The target was the NFACT RNA binding domain-containing protein from Bacillales.

Target sequence (residues cited without a prefix): TVDDIDDIRDELAEQGFMKQRKQSKKKKQSKIQLQTYHSTDGDTILVGKNNKQNDYLTNKKARKNHLWFHTKDIPGSHVVILNESPSETTIKEAAMLAGYFSKAGSSAQIPVDYTEIRHVHKPSGAKPGFVTYDSQKTLFA

Starting antibody Fv (heavy chain H: and light chain L:, each numbered sequentially): VH: QVQLVESGGGVVQPGRSLRLSCAASGFTSKGFLMHWVRQAPGKGLEWVALISYSGSLKYYSDSVKGRFTISRDNSKNTLYLQLKSLRPDDTAVYYCVGGPFRSYSDGFDHWGQGTLVTVSS VL: DIQMTQSPSSLSASIGDRVTITCRASRHIGGRLNWYQHKPGRAPKLLIYEVSSLEAGVPSRFSGSGSGTDFTFTISSLQPEDFATYYCQQDSILTTAFGGGTKVDIK

Here is the predicted structure of the unmutated complex.
Amino acid sequence: TVDDIDDIRDELAEQGFMKQRKQSKKKKQSKIQLQTYHSTDGDTILVGKNNKQNDYLTNKKARKNHLWFHTKDIPGSHVVILNESPSETTIKEAAMLAGYFSKAGSSAQIPVDYTEIRHVHKPSGAKPGFVTYDSQKTLFA
Amino acid sequence: QVQLVESGGGVVQPGRSLRLSCAASGFTSKGFLMHWVRQAPGKGLEWVALISYSGSLKYYSDSVKGRFTISRDNSKNTLYLQLKSLRPDDTAVYYCVGGPFRSYSDGFDHWGQGTLVTVSS
Amino acid sequence: DIQMTQSPSSLSASIGDRVTITCRASRHIGGRLNWYQHKPGRAPKLLIYEVSSLEAGVPSRFSGSGSGTDFTFTISSLQPEDFATYYCQQDSILTTAFGGGTKVDIK
Repeated sequence: TVDDIDDIRDELAEQGFMKQRKQSKKKKQSKIQLQTYHSTDGDTILVGKNNKQNDYLTNKKARKNHLWFHTKDIPGSHVVILNESPSETTIKEAAMLAGYFSKAGSSAQIPVDYTEIRHVHKPSGAKPGFVTYDSQKTLFA
Repeated sequence: QVQLVESGGGVVQPGRSLRLSCAASGFTSKGFLMHWVRQAPGKGLEWVALISYSGSLKYYSDSVKGRFTISRDNSKNTLYLQLKSLRPDDTAVYYCVGGPFRSYSDGFDHWGQGTLVTVSS
Repeated sequence: DIQMTQSPSSLSASIGDRVTITCRASRHIGGRLNWYQHKPGRAPKLLIYEVSSLEAGVPSRFSGSGSGTDFTFTISSLQPEDFATYYCQQDSILTTAFGGGTKVDIK
């Protein structure tokens, strides 16, 4: 399925009004489109699906007390819950998304680490999307 | 900067064993999956094995499964490949390769210079 | 496992030529497709990652495109330093794989 927020933005752009009239400066031309999901409890969950999206989500979009999810030891998506006090249901669902979009795929119970964004850091000189983190908890999804 | 240096290659008889080492420097290996890639004379690149930082995930190509063992010693920042039951078609240059595991998709951007293993009578 | 079929296996080209190499995966790999240059006596060098993203320091004459199972690597105007063997690689799953390589020789 398609991300609801991005769909709304795209519809306005298709009507021709918003994209031409406000291409505001050339600036941040790199329109980073994150996948948006909604948990059973209605929380917004953002998912990066390439290195640039992961970098943007983790280091620019998310706020310091949002929860960040990533598979333990396996490359994959960065996943962030925008609700600062998410339910256990939302936490489990975000972990499932992280497992699903990892290189391990959807076929196995996969350990997923999560921590607050404030504990996630991009080392100096690192490529987009690379981070280190600590203070994590682990769920199996 | 990141440097990967392989050692332990040499000429050995079929059926014998070797252990290859790869010393990593210029980064903490904590954020990297480590791999071995080989190239036989006149052939293309062949992925051989990978290991996660914790060592909990190890995968092998079918061509070496059951004969080769990948391991790492994180206190020495060193990657190993134990080659057992060597055959002439294991003759190749073996490269140590690193890629970060916290990326969605990242090419192998850190390669060693390679170490030659020759298996012949 | 995902198999990568690369073609052609070799080609001859002149300086200034446009060179195109193709790579086909045995199943969908999304955007997890990389391209490498390999010269004898040296380690392989990553040129393109995630289908079309240029690695730092790689000249703009190199490009990549494609999706799903079919991918293309192009050198827009071949230079003397580009005579090498080129490999595609899928990293969609942990058991990664390279294509068979394409040797680009001087005509």

All structures and binding effects here are model predictions, and experiments might show otherwise.

## Variant 1

The substitutions were H:p.Ser105Pro/H:p.Asp106Thr/L:p.Gly31Tyr. In CDR-H3, the H:Ser105 backbone had hydrogen-bonded to the target's Asn51, and H:Asp106 had grazed Asn51 and Lys127. L:Gly31 had no steady contact.

Predicted binding was stronger than for the starting design, and this variant became the parent sequence. H:Pro105 rested on Pro75, H:Thr106 on Lys127 and L:Tyr31 on Gln15. The added packing may have outweighed contacts lost by L:Arg32 and L:Glu50.

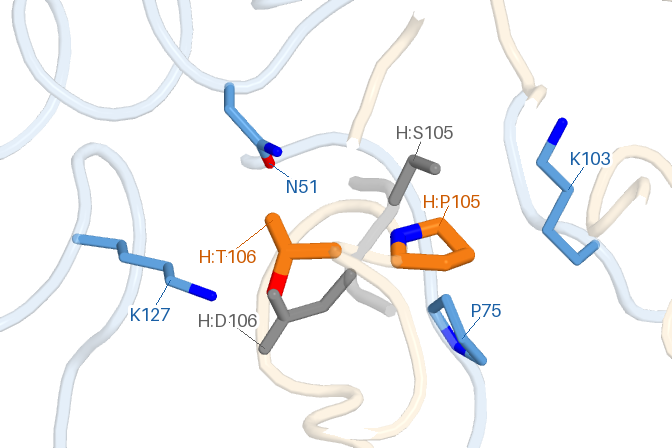
H:p.Ser105Pro/H:p.Asp106Thr near Asn51, Pro75 and Lys127, with old side chains gray, new ones orange and target residues blue. The close-ups each come from a single predicted structure, whose polar contacts are dashed; a bond that most other predictions lack is treated as absent in the text.

## Variant 2

H:p.Arg102Pro/H:p.Tyr104Ser replaced two large CDR-H3 residues. H:Arg102 had bonded to His78 and lain against Phe130, Val131 and Tyr133. H:Tyr104 had contacted Lys49–Asn51, Gly76, Ser77 and Lys103.

The pair was predicted to be beneficial and was carried forward. The pose shifted: H:Pro102 bonded through its backbone to His70 and covered Asp73–Pro75, while H:Ser104 hydrogen-bonded to Asn51 and the Pro128 backbone. Between them, H:Ser103 gained bonds to His78 and Val131. A stiffer, slimmer loop probably seated better.

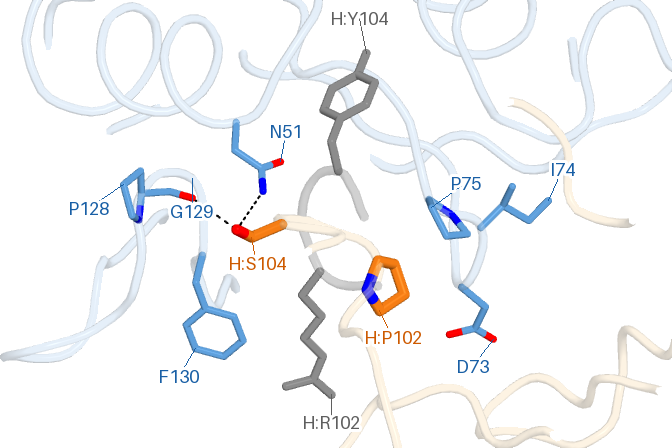
H:p.Arg102Pro/H:p.Tyr104Ser near Asn51, Asp73–Pro75 and Pro128–Phe130, with the old binder overlaid on the new pose.

## Variant 3

The binder was altered by H:p.Ser54Gln/H:p.Ser103Gly/H:p.Asp109Glu. H:Ser54, in CDR-H2, had hydrogen-bonded to Asp73, H:Ser103 had bonded to His78 and Val131, and H:Asp109 had formed a salt bridge with Lys127.

The modelled grip loosened greatly, and the parent sequence stayed. No reliable pose emerged. Glycine lacks the hydroxyl that had reached the Val131 backbone, which was one possible cause.

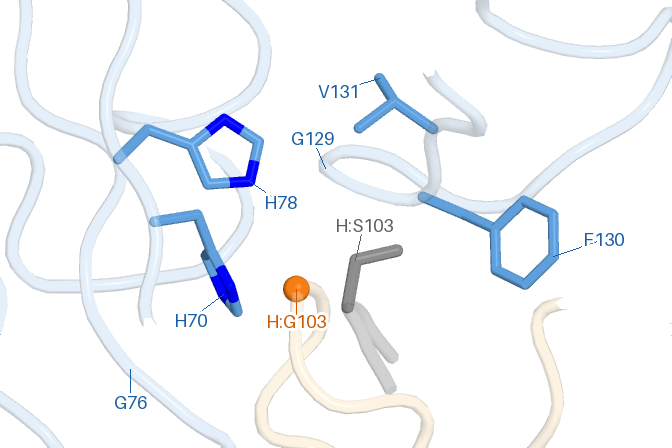
H:p.Ser103Gly near His78 and Val131.

## Variant 4

In H:p.Pro105Gln/L:p.Leu94Ile, the outgoing proline had contacted Asn51, Pro75 and Lys103. The leucine, in CDR-L3, had leaned on Lys103.

Against the parent sequence, predicted binding was about equivalent, and neither substitution was kept. H:Gln105 contacted Asn51 through its backbone and packed against Gly76, while L:Ile94 added a backbone bond to Lys103. Gains and losses nearby apparently balanced.

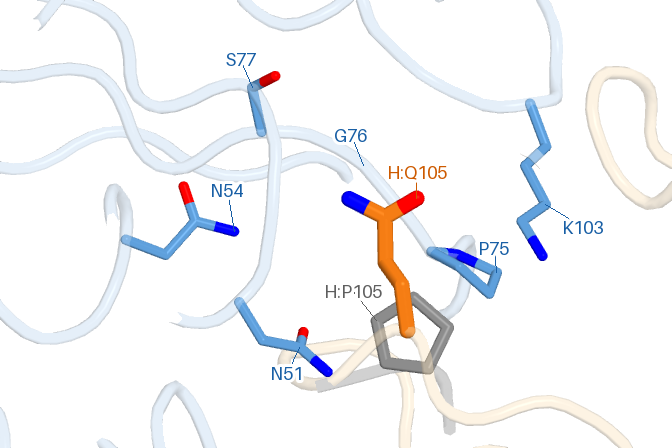
H:p.Pro105Gln near Asn51, Pro75, Gly76 and Lys103.

## Variant 5

H:p.Ser104Trp/L:p.Glu50Leu removed two polar side chains. H:Ser104 had bonded to Asn51 and Pro128 and touched Gly129 and Phe130. L:Glu50, in CDR-L2, had lain against Asn50 and bonded to the Asn51 backbone.

This sharply weakened predicted binding and was dropped. The complex could not be modelled with confidence. Tryptophan may have crowded the reseated loop, and leucine's side chain cannot hydrogen-bond.

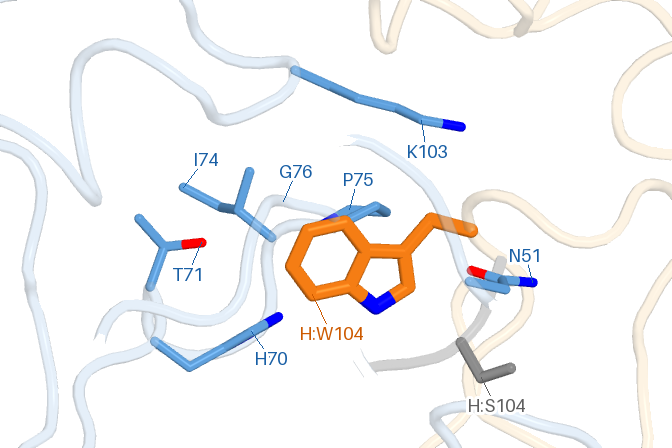
H:p.Ser104Trp near Asn51, Pro75 and Gly76, overlaid on the earlier pose.

## Variant 6

H:p.Ser29His/H:p.Leu33Phe/L:p.Ile93Phe introduced three rings. In CDR-H1, H:Ser29 had touched Phe130 and H:Leu33 had touched Pro75. L:Ile93 had only brushed Lys103.

The computed outcome was strongly negative for binding, so the parent sequence stood. With no dependable pose to inspect, crowding by the larger side chains remained a guess.

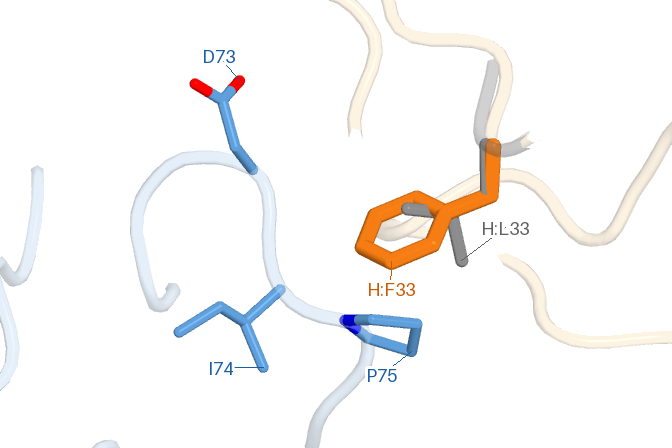
H:p.Leu33Phe near Asp73, Ile74 and Pro75.

## Variant 7

H:p.Ser103Gly/L:p.Leu94Ser/L:p.Thr95Ser shortened three residues. H:Ser103 had linked His78 and Val131, L:Leu94 had packed against Lys103, and L:Thr95 had no lasting contact.

In this variant, predicted binding was far weaker than in the parent sequence, which was retained. The binder's placement was uncertain. Sharing H:p.Ser103Gly with variant 3 cast suspicion on that substitution without isolating it.

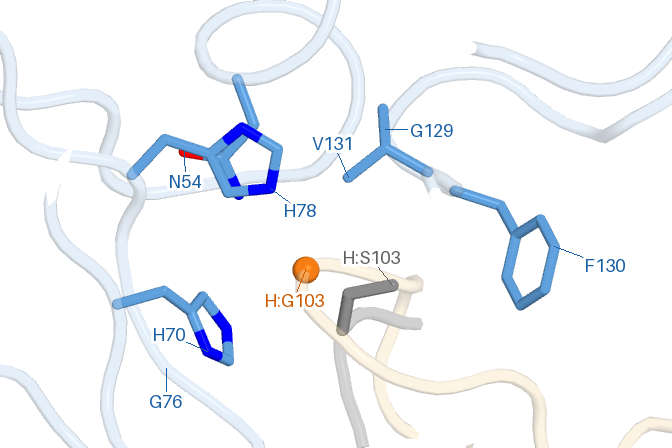
H:p.Ser103Gly near Gly76, His78 and Val131.

## Variant 8

Before H:p.Ser54Gln/H:p.Leu57Phe/H:p.Pro100Asp, H:Ser54 had bonded to Asp73 and H:Leu57 had rested on Ile74. H:Pro100 had no steady partner.

For predicted binding, the set was beneficial, and it became the parent sequence. H:Phe57 spread across Asp73, Ile74 and Pro111, whereas H:Gln54 only grazed Asp73 and H:Asp100 made no steady contact. The ring's broader, largely nonpolar packing was the likeliest explanation.

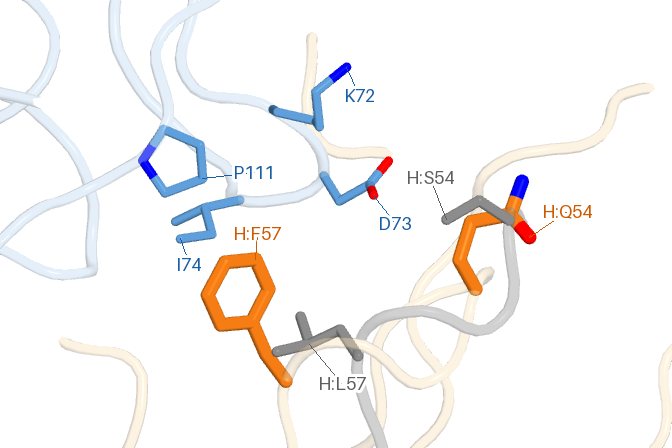
H:p.Ser54Gln/H:p.Leu57Phe near Asp73, Ile74 and Pro111.

## Variant 9

H:p.Pro102Val/H:p.Ser103Asp changed the middle of CDR-H3. H:Pro102 had covered Asp73–Pro75 and made backbone bonds to His70 and Gly76, while H:Ser103 had bonded to His78 and Val131.

The predicted grip was much looser, and the pair was discarded. H:Val102 kept the packing and the His70 bond but lost the Gly76 bond. H:Asp103 merely touched Val131. Losing these hydrogen bonds probably mattered.

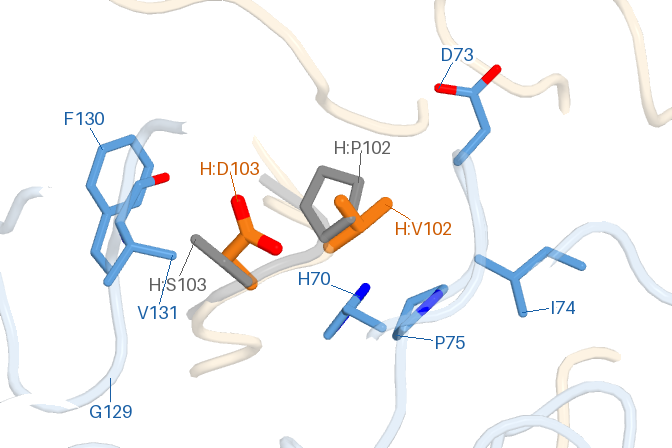
H:p.Pro102Val/H:p.Ser103Asp near His70, Asp73–Pro75 and Val131.

## Variant 10

H:p.Ser103Asp/L:p.Leu94Tyr again replaced the serine bonded to His78 and Val131. L:Leu94 had packed against Lys103 and Ala104, with a backbone bond to Lys103.

Against the parent sequence, computed binding was far weaker, and nothing was kept. The pose moved, H:Asp103 bonded to His70 instead, and H:Pro102 lost contacts there and at Asp73 and Ile74. L:Tyr94 lay against Ala104 and Ser107. Either larger side chain could have displaced the binder.

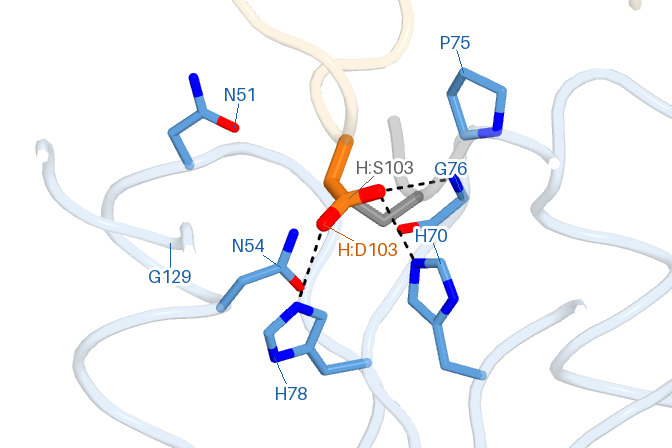
H:p.Ser103Asp near His70, Gly76 and His78, with the old binder overlaid on the new pose.

## Variant 11

The substitutions were H:p.Pro102Thr/H:p.Thr106Asn/L:p.Arg32Phe. H:Pro102 had engaged His70 and Asp73–Gly76, H:Thr106 had skimmed Asn51 and Lys127, and L:Arg32 had no steady contact.

They greatly weakened predicted binding and were left behind. H:Asn106 remained peripheral, and L:Phe32 reached Lys103. Like valine, H:Thr102 kept the packing but lost the Gly76 bond, suggesting that proline's ring had held the backbone in a favorable shape.

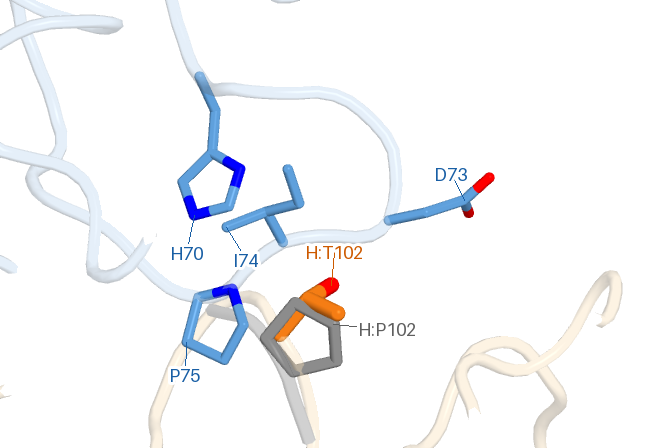
H:p.Pro102Thr near His70 and Asp73–Pro75.

## Variant 12

Before H:p.Pro105Phe/L:p.Leu94Ser, H:Pro105 had contacted Asn51, Pro75 and Lys103. L:Leu94 had touched Ala104 and Lys103, bonding to the latter's backbone.

The computed outcome was positive for binding, giving a new parent sequence. H:Phe105 retained Asn51 and Pro75, and L:Ser94 kept only the backbone bond. H:Ser52 and H:Tyr53 gained hydrogen bonds to Asp73. These bonds may have helped, as may the aromatic ring, a natural partner for the target's proline.

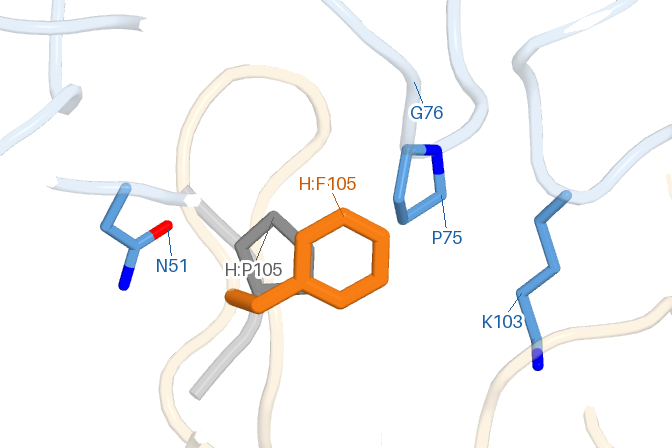
H:p.Pro105Phe near Asn51, Pro75 and Lys103.

## Variant 13

H:p.Ser29Ala/H:p.Phe105Leu/L:p.Tyr31Gln removed a hydroxyl and two rings. H:Ser29 had touched Phe130, H:Phe105 had contacted Asn51 and Pro75, and L:Tyr31 had by now settled against Lys49 and Asn50.

Predicted binding was weaker than in the parent sequence, which remained. In a shifted pose, H:Leu105 kept its partners and added Lys103, but H:Ala29 lost Phe130 and L:Gln31 scarcely reached Asn50. Those losses, and the broken L:Ser94 bond to Lys103, plausibly explained the decline.

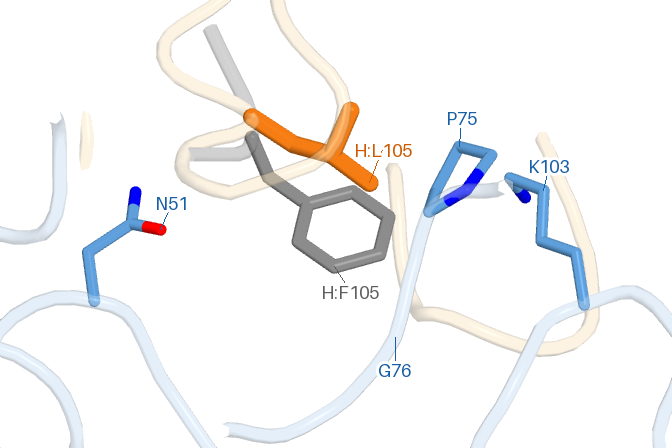
H:p.Phe105Leu near Asn51, Pro75 and Lys103.

## Variant 14

Before H:p.Phe57Trp/L:p.Tyr31Asn/L:p.Asp91Gln, H:Phe57 had covered Asp73, Ile74, Ala104 and Pro111. L:Tyr31 had lain on Lys49 and Asn50, and L:Asp91 had formed a salt bridge with Lys103.

The combination was predicted to be highly detrimental and was not adopted. No trustworthy pose was found. Neutralizing L:Asp91 could have been responsible, as could the bulkier tryptophan or the lost tyrosine.

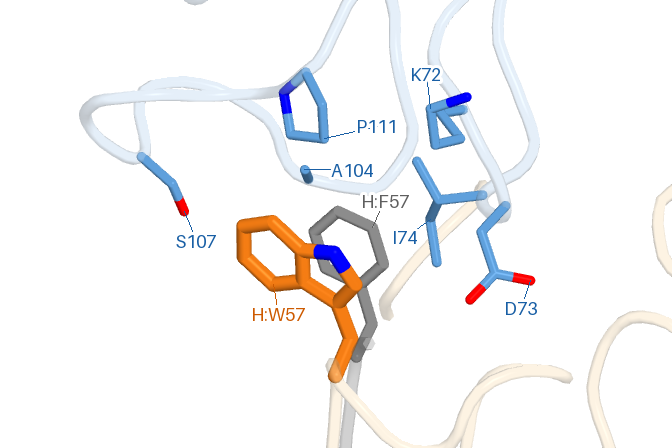
H:p.Phe57Trp near Asp73, Ile74, Ala104 and Pro111, overlaid on the earlier pose.

## Variant 15

The binder was altered by H:p.Tyr59Val/H:p.Ser104Val/L:p.Asp91Ile. H:Tyr59 had lightly touched Ile74, Lys103, Ala104 and Ser107. H:Ser104 had bonded to Pro128 beside Phe130, and L:Asp91 had paired with Lys103.

Its modelled grip loosened drastically, so the parent sequence was unchanged. The pose was unresolved, but these nonpolar side chains could supply neither the hydrogen bond nor the salt bridge, a plausible cause.

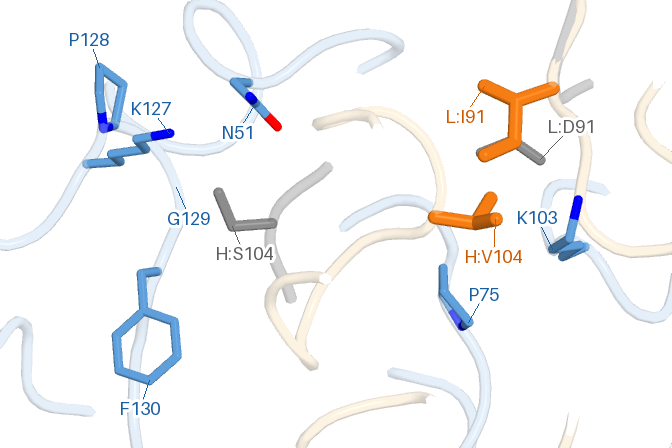
H:p.Ser104Val/L:p.Asp91Ile near Lys103, Pro128 and Phe130, overlaid on the earlier pose.

## Variant 16

H:p.Pro102Arg/L:p.Ser94Leu restored two starting residues. H:Pro102 had engaged His70, Asp73, Ile74 and Gly76, and L:Ser94 had bonded to the Lys103 backbone.

Against the parent sequence, predicted binding was far weaker, and both were rejected. L:Leu94 added packing, but the pose shifted. H:Arg102 reached Tyr133 and lost Ile74 and Gly76, while H:Ser52 and H:Tyr53 released Asp73. This again suggested that proline helped position the binder.

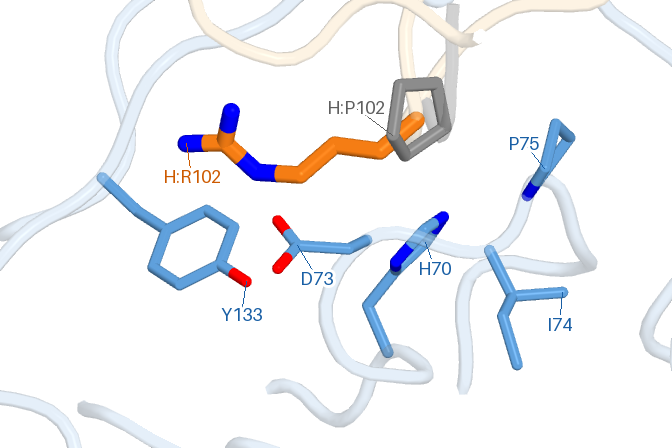
H:p.Pro102Arg near His70, Asp73, Ile74 and Tyr133.

## The resulting design

Variant 12 was the best overall, with a confidently modelled interface and far better predicted binding than the starting design.

Final sequence: VH: QVQLVESGGGVVQPGRSLRLSCAASGFTSKGFLMHWVRQAPGKGLEWVALISYQGSFKYYSDSVKGRFTISRDNSKNTLYLQLKSLRPDDTAVYYCVGGDFPSSFTGFDHWGQGTLVTVSS VL: DIQMTQSPSSLSASIGDRVTITCRASRHIGYRLNWYQHKPGRAPKLLIYEVSSLEAGVPSRFSGSGSGTDFTFTISSLQPEDFATYYCQQDSISTTAFGGGTKVDIK

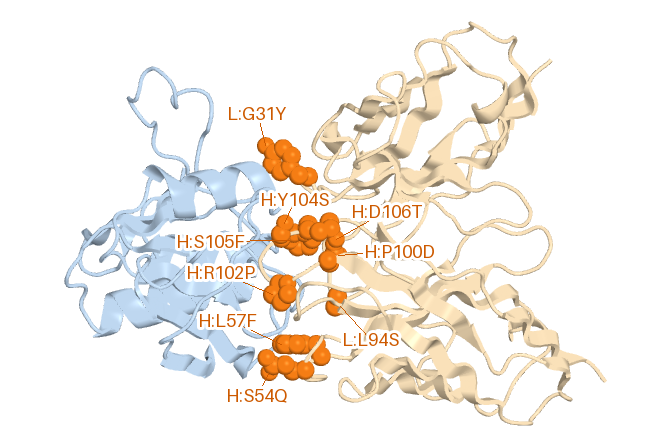
The final complex, with the target pale blue, the binder pale orange and side chains differing from the start as orange spheres.

The predictions favored a CDR-H3 with rigid H:Pro102 against His70 and Asp73–Gly76, followed by small hydroxyl side chains, H:Ser103 and H:Ser104, bonding to the backbone of Val131 and Pro128. Position H:105 was more tolerant, with phenylalanine against Pro75 in the best design.

Around this core, they favored polar CDR-H2 residues at Asp73, aromatic H:Phe57 over Ile74 and Pro111, and L:Tyr31 against Lys49 and Asn50. Acidic residues served the polar surroundings: L:Asp91 paired with Lys103, H:Asp109 and L:Glu55 with Lys127, and L:Glu50 hydrogen-bonded to Asn51.

The predictions argued against replacing the Pro-Ser-Ser stretch, removing the charge at L:50 or L:91, and adding bulk in CDR-H1. Because every variant combined substitutions, each single-position preference remained an inference.